# Fitting a nanobody to an acidic protein surface

A surface rich in aspartate and glutamate is awkward to bind. Its carboxylates and exposed backbone groups are comfortable in water, and a binder that covers them must compensate for the water it displaces. The site considered here, on a putative pterin-4-alpha-carbinolamine dehydratase from Pseudomonadota, mixes such groups with arginines and a few nonpolar side chains.

Target sequence: MIEPLSEAERADALDGLPEWDYDESRDAITRSLVFADFVEAFGFMTQVALMAEKANHHPEWRNVYNRVEVLLTTHDAGGLSGRDIEMAEAIDAIVDE

Starting nanobody, 123 residues: EVQLVESGGGVVQPGGSLRLSCAASGFRVALRRLYWYRQAAGIERELIASISYSGKTDYVDSVKGRFTISRDNSENTMYLQMNSLRAEDTGLYYCTARASPSDGFFGFFADYWGQGTLVTVSS

Folding the sequences together gives this model.
């Protein structure tokens, strides 16, 4: 069973993820991204989808034209877990490319 | 409803001190990224201080060593202690909080801002 992060672990993890914010109602982390156009946004989402499928850990997300909101939480843990932190780091690496 | 209300501004002599307060409602101050901005007349708003989820602070060079950001979770309030004030610190001071997806879909990129509190440093 994957354990959710403690409050201290969460705070420390989020300090390492400056582009991500905590959503307490979902016990989740979110990142909002703005791209040049829809093609760039969808390309980003496609890269994340492939990575997520390989990791068997999938984001909740929404897209409106050039904007993408990504939300990460772990249902099996009942909240935010280390799997979400790892996925967030991987997503940030894609955005930095 | 998320609200931020600044207070504590006023007129003070150079070298003096002021403590600004930012009272928050609709969210817990420990669970959002919080910032202080200031705006002098005719200039864009300037980020001057931030406090992280774990309580780590960061400051722009012009205020480092003179200003201290803090928060009080039990009062749900953020503070800016301003010491050794200078004339160039005169301006309207705002506290801000990052928006959350729980706040609404079309509003999820918008930050929340207070009304501002005026600080005037004059001899």
């Amino acid at each position: 069973m994957i354990e959710p992060l403690s409050e201290a672990e969460r705070a420390d993890a989020l300090d390492g993820l400056p582009e991500w914010d905590y959503d307490e109602s979902r016990d989740a982390i979110t990142r909002s991204l703005v791209f040049a156009d829809f093609v760039e946004a969808f390309g980003f989402m496609t890269q994340v989808a492939l990575m997520a499928e390989k990791a068997n850990h999938h984001p909740e997300w929404r897209n409106v034209y050039n904007r993408v909101e990504v939300l990460l939480t772990t249902h099996d843990a009942g909240g935010l877990s280390g799997r979400d932190i790892e996925m967030a780091e991987a997503i940030d690496a894609i955005v930095d490319e | 409803e998320v609200q931020l209300v600044e207070s504590g501004g006023g007129v003070v002599q150079p070298g003096g001190s002021l403590r600004l307060s930012c009272a928050a409602s609709g969210f817990r101050v420990a669970l959002r990224r919080l910032y202080w901005y200031r705006q002098a007349a005719g200039i864009e708003r300037e980020l001057i201080a931030s406090i992280s989820y774990s309580g780590k602070t960061d400051y722009v060079d012009s205020v480092k060593g003179r200003f201290t950001i803090s928060r009080d979770n039990s009062e749900n309030t953020m503070y800016l202690q301003m010491n050794s004030l200078r004339a160039e610190d005169t301006g309207l001071y705002y506290c801000t909080a990052r928006a959350s997806p729980s706040d609404g879909f079309f509003g999820f990129f918008a930050d929340y801002w207070g009304q501002g509190t005026l600080v005037t440093v004059s001899s």

All structures and changes in binding described here come from computation, not experiment. Numbering runs sequentially along each chain and follows no antibody scheme. Each step makes replacements in the current lead, the best binder so far, which is initially the starting nanobody. Its binding loops are called CDR1, CDR2 and CDR3.

## The three binding loops

Step 1 makes Pro101Ser/Asp103Glu in CDR3. Pro101 rests against target Thr30, while Asp103 has no steady partner. The pair is predicted to be neutral, so the current lead stays. Ser101 hydrogen-bonds to target Thr30 and touches Glu69, but binder Ser102 loses its bond to target Ser25, and binder Phe108 leaves Glu69. Gains and losses may cancel.

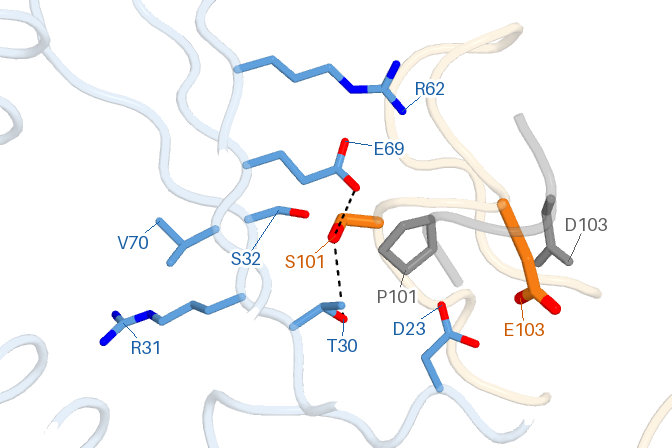
Pro101Ser/Asp103Glu near target Asp23, Thr30 and Glu69, with old side chains in gray, new ones in orange and target residues in blue. Dashes in these pictures mark polar contacts in a single prediction; a bond that most other predictions lack is treated as absent in the text.

Step 2 tries Ser54Val/Ser102Asn. In CDR2, Ser54 touches target Ala11 and hydrogen-bonds to Asp15; in CDR3, Ser102 bonds to target Asp23 and Ser25. This is predicted to be strongly deleterious, and no reliable bound arrangement emerges. Valine has no hydroxyl to offer a carboxylate, and asparagine holds its polar group farther out, so either could be responsible.

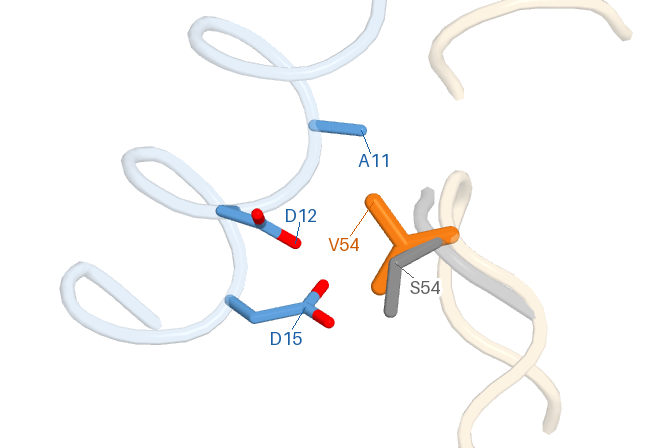
Ser54Val, laid onto the earlier design's pose, beside target Ala11, Asp12 and Asp15.

Step 3 alters CDR1 with Arg28Gly/Leu31Glu. Arg28 only grazes target Glu24, and Leu31 lies against target Tyr22 and Glu24. The change is predicted to be harmful, and the complex cannot be modelled with confidence. Removing a positive charge and adding a negative one beside a glutamate plausibly creates repulsion.

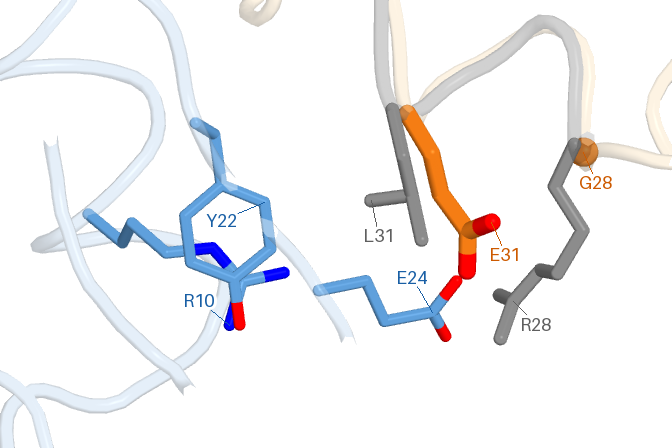
Arg28Gly/Leu31Glu with target Arg10, Tyr22 and Glu24.

## CDR3 and the target's strands

Step 4 introduces Phe105Trp/Phe108Glu, whose original rings contact target Arg62 and Glu69, respectively. The predicted effect is neutral, and neither replacement is kept. The larger Trp105 reaches target Arg62, Glu69 and Leu71, and binder Phe106 gains target Val64 and Arg67. Perhaps offsetting this, Glu108 finds no lasting partner and binder Ser102 loses both hydrogen bonds.

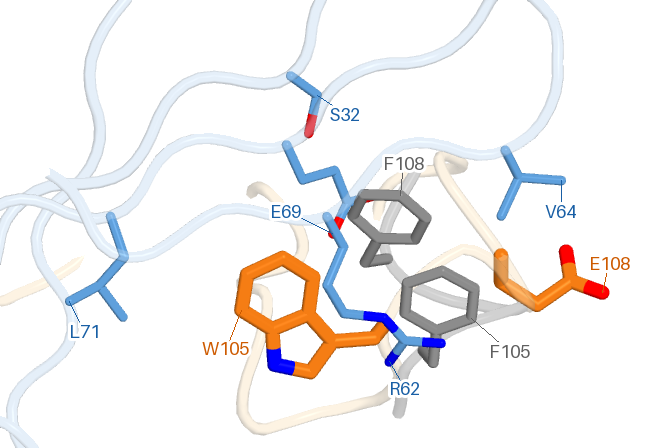
Phe105Trp/Phe108Glu near target Arg62, Val64, Glu69 and Leu71.

Step 5 combines Pro101Ser/Phe109Pro. Pro101 sits on target Thr30 and Phe109 on target Ser32. Together the replacements are predicted to be beneficial, and both enter the current lead.

Ser101 now hydrogen-bonds to target Thr30 and Glu69, while Pro109 makes no steady contact. Binder Arg98 gains bonds to the backbone of target Pro18 and Glu19, and binder Phe106 reaches target Asn63, although the two contacts lost in step 1 disappear again. Since Ser101 also appears in that neutral step, Pro109 may contribute by reshaping the loop, but neither replacement is tested alone.

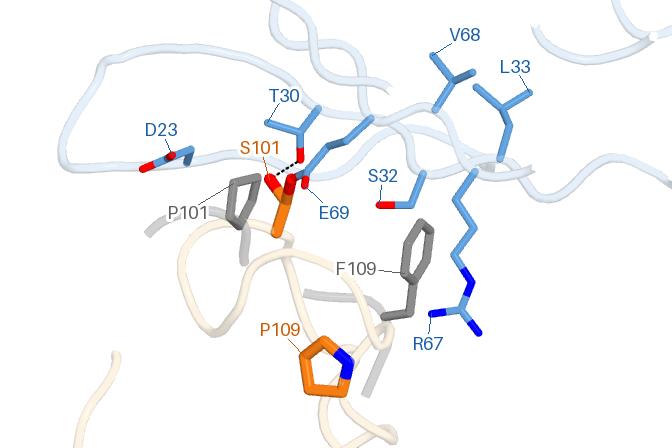
Pro101Ser/Phe109Pro beside target Thr30, Ser32 and Glu69.

Step 6 makes Ala30Ser/Phe105Trp. Binder Ala30 has no stable contact, while Phe105 now lies against target Arg62 and Glu69. The pair is predicted to be harmless but brings no gain, and is set aside. Neither new residue holds onto the target, which suggests that the packing at position 105 is dispensable.

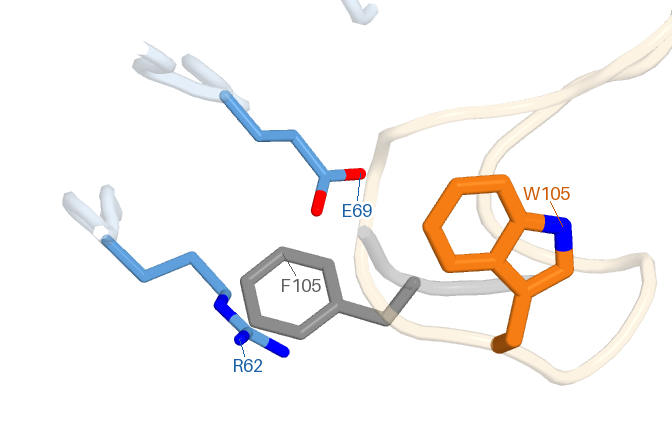
Phe105Trp with target Arg62 and Glu69.

Step 7 exchanges neighboring rings through Phe105Arg/Phe106Gln. Phe105 touches target Arg62 and Glu69, and Phe106 spreads across target Arg62, Asn63, Val64 and Arg67. A deleterious effect is predicted. Neither polar newcomer settles on the target, and binder Arg98 loses its two bonds to the target backbone. Given step 6, losing Phe106 is the likelier cause: a flat ring can cover both valine and the hydrocarbon portions of arginines.

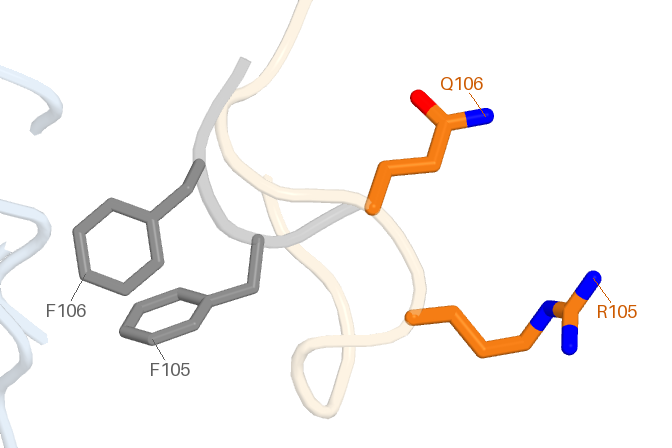
Phe105Arg/Phe106Gln, with the old binder laid onto the new pose and no target residue close enough to be drawn.

## Around the target's helix and adjoining loop

Step 8 tests Arg98Tyr/Phe108Ala. Arg98 forms a salt bridge with target Asp21 and bonds to the backbone of Pro18 and Glu19; Phe108 now contacts target Ser32, Val34 and Arg67. The combination is predicted to be very harmful and yields no dependable pose. Tyrosine cannot reproduce the charge pairing, although the loss of the ring at 108 may also count.

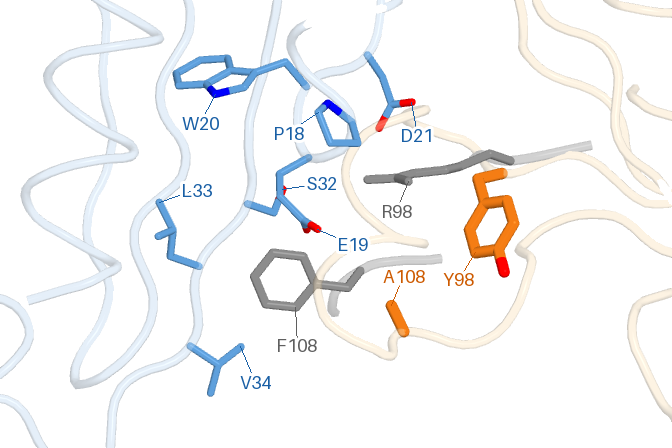
Arg98Tyr/Phe108Ala, laid onto the earlier design's pose, near target Pro18, Glu19, Asp21, Ser32 and Val34.

Step 9 brings Tyr53Met/Lys56Tyr into CDR2. Tyr53 nestles against target Ala11, Leu14 and Tyr22, hydrogen-bonds to the backbone of Tyr22, and uses its own backbone to bond to Asp15. Lys56 merely brushes target Asp15. Here the prediction is strongly deleterious, with no trustworthy placement of the binder. Methionine offers neither ring nor hydroxyl, and removing lysine may weaken attraction to the acidic surface.

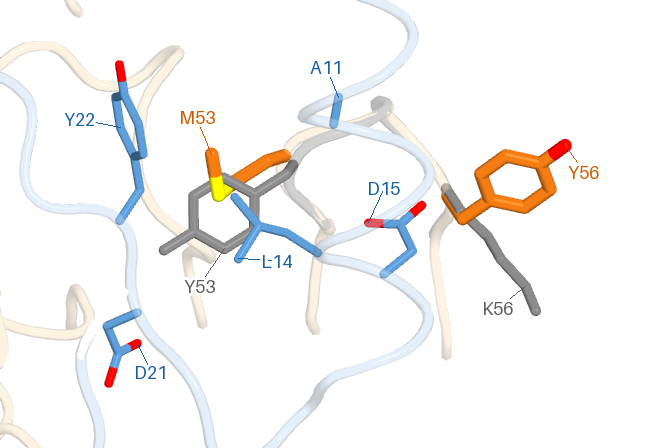
Tyr53Met/Lys56Tyr, laid onto the earlier design's pose, with target Ala11, Leu14, Asp15 and Tyr22.

Step 10, Tyr53Val/Phe105Asn, replaces the same tyrosine along with the ring that meets target Arg62 and Glu69. It is predicted to be severely harmful, and the bound geometry is uncertain. Together with step 9, this suggests that position 53 needs more than a nonpolar side chain, probably because tyrosine both covers the patch and satisfies a backbone group.

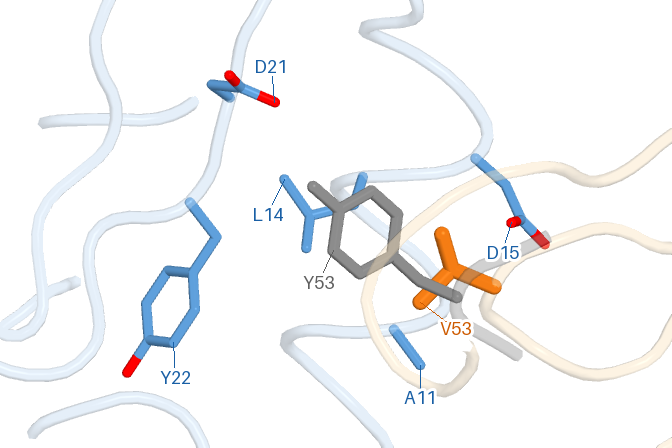
Tyr53Val beside target Ala11, Leu14, Asp15 and Tyr22.

Step 11 makes Arg33Tyr/Phe105Met. Arg33, in CDR1, bonds to the backbone of target Leu14, Leu17 and Trp20, leans on Pro18 and forms a salt bridge with Asp21. Phe105 still touches target Arg62 and Glu69. A large deleterious effect is predicted, and no convincing complex results. Arg33 is the likelier loss, since its guanidinium group can donate several hydrogen bonds while balancing a negative charge.

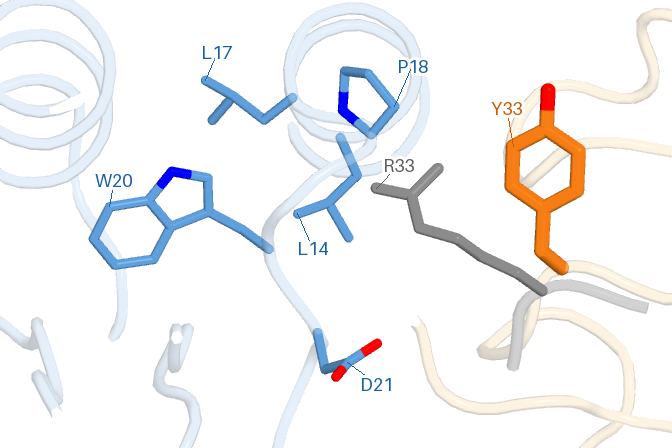
Arg33Tyr among target Leu14, Leu17, Pro18, Trp20 and Asp21.

## The interface's small and charged side chains

Step 12 tries Ser52Arg/Ser101Phe. Ser52 hydrogen-bonds to target Asp15, and Ser101 to target Thr30 and Glu69. The pair is predicted to be harmful. Phe101 touches target Thr30, Arg62, Glu69, Val70 and Leu71, and its backbone bonds to Asp23 and Arg62, while Arg52 simply rests against Asp15. Both serines' hydrogen bonds are gone, as is that from binder Arg98 to target Glu19, and the wider packing apparently fails to compensate.

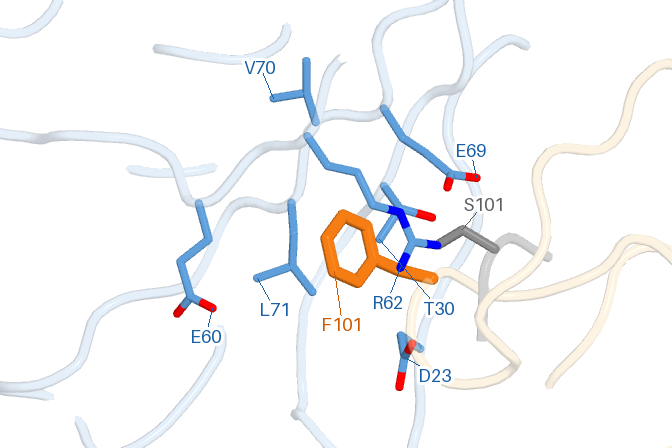
Ser101Phe near target Asp23, Thr30, Arg62, Glu69 and Leu71.

Step 13 introduces Phe108Glu/Asp111His in CDR3. Phe108 lies on target Ser32, Val34 and Arg67, whereas Asp111 has no regular partner. These replacements are predicted to be helpful and join the current lead. Neither new residue makes a steady contact, and hydrogen bonds from binder Arg98 to target Glu19 and binder Ser101 to target Glu69 vanish, so the contacts do not explain the gain. The ring at 108 does appear expendable, which points toward Arg98 as the main loss in step 8.

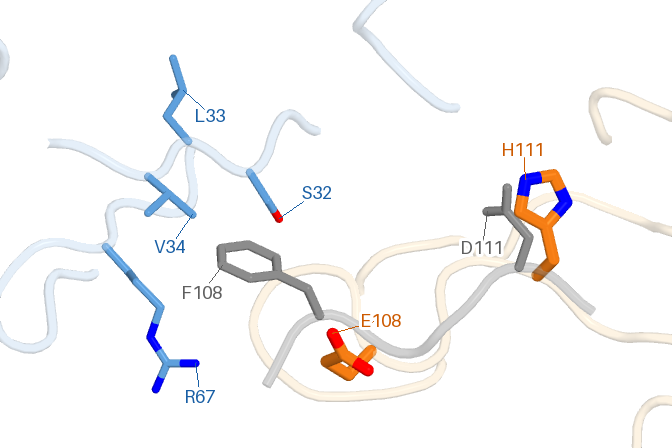
Phe108Glu/Asp111His with target Ser32, Val34 and Arg67.

Step 14 makes Arg33Lys/Ser101Ala. Arg33 holds the backbone of target Leu14, Leu17 and Trp20 and pairs with Asp21, while Ser101 now just touches target Thr30. The result is predicted to be strongly deleterious. Ala101 keeps the Thr30 contact. Lys33 retains the salt bridge and bonds to the backbone of target Pro18 and Trp20, but misses Leu14 and Leu17. Charge alone seems insufficient without arginine's broad array of donors.

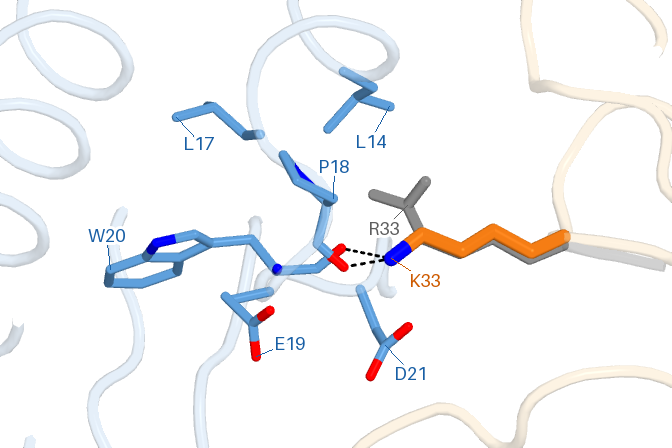
Arg33Lys beside target Leu14, Leu17, Pro18, Trp20 and Asp21.

Step 15 tests Ser52Arg/Ser54Glu. Both serines hydrogen-bond to target Asp15, with Ser54 also using its backbone and touching Ala11. This pairing is predicted to be very harmful, leaving the binder without a credible pose. Glutamate would put like charges together, and both side chains may be too long for such a close approach. That reading agrees with steps 2 and 12, each of which removes one of these serines.

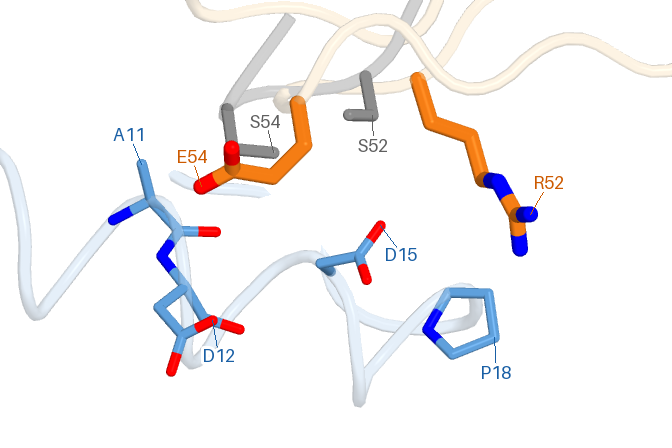
Ser52Arg/Ser54Glu near target Ala11, Asp12, Asp15 and Pro18.

Step 16 combines Ser101Ala/Gly104Ser. Ser101 contacts target Thr30, and Gly104 skims target Arg62. The pair is predicted to be beneficial and becomes part of the current lead. Ala101 stays on Thr30, Ser104 has no steady partner, and binder Phe105 leaves Arg62, so the contacts offer no clear reason. Because Ala101 is accommodated here, Arg33Lys is the probable cause of the decline in step 14.

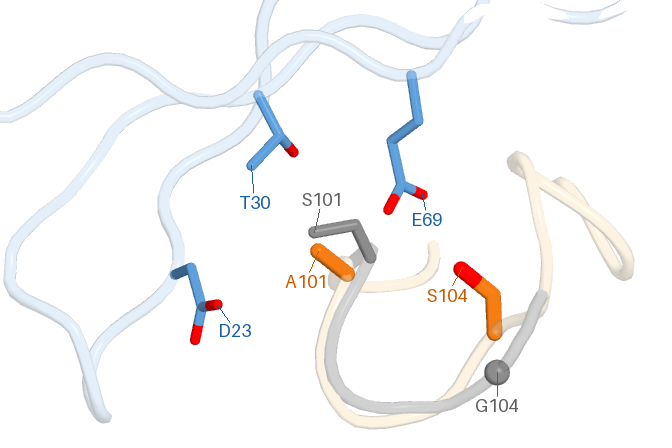
Ser101Ala/Gly104Ser with target Asp23, Thr30 and Glu69.

## The interface as a whole

The best design overall carries Pro101Ala/Gly104Ser/Phe108Glu/Phe109Pro/Asp111His, all in CDR3. Relative to the start, the set is predicted to be strongly beneficial, and the interface is modelled with confidence.

Final sequence: EVQLVESGGGVVQPGGSLRLSCAASGFRVALRRLYWYRQAAGIERELIASISYSGKTDYVDSVKGRFTISRDNSENTMYLQMNSLRAEDTGLYYCTARASASDSFFGEPAHYWGQGTLVTVSS

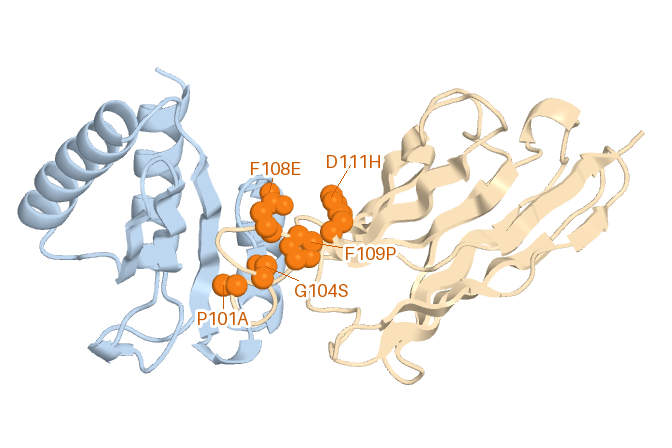
The whole final complex, with the target in pale blue, the binder in pale orange and side chains that differ from the start as orange spheres.

Because replacements come in pairs, preferences at single positions remain inferences. The predictions favor binder arginines at 33 and 98 to pair with target Asp21, with Arg33 also gripping the nearby backbone. They favor tyrosine at 53 over target Ala11, Leu14 and Tyr22, flanked by small hydroxyl donors at 52 and 54 for Asp15. Beside target Glu24, they favor keeping binder Leu31 and Arg28, which forms a salt bridge there in the final model.

Along the strands, the predictions favor a small binder residue at 101 against target Thr30 and an aromatic ring at 106 across target Arg62, Val64 and Arg67, while contacts from the rings at 105, 108 and 109 appear optional. They argue against acidic side chains facing target Asp15 or Glu24, bulky replacements for the CDR2 serines, aliphatic substitutes for binder Tyr53, and even the seemingly conservative lysine in place of binder Arg33.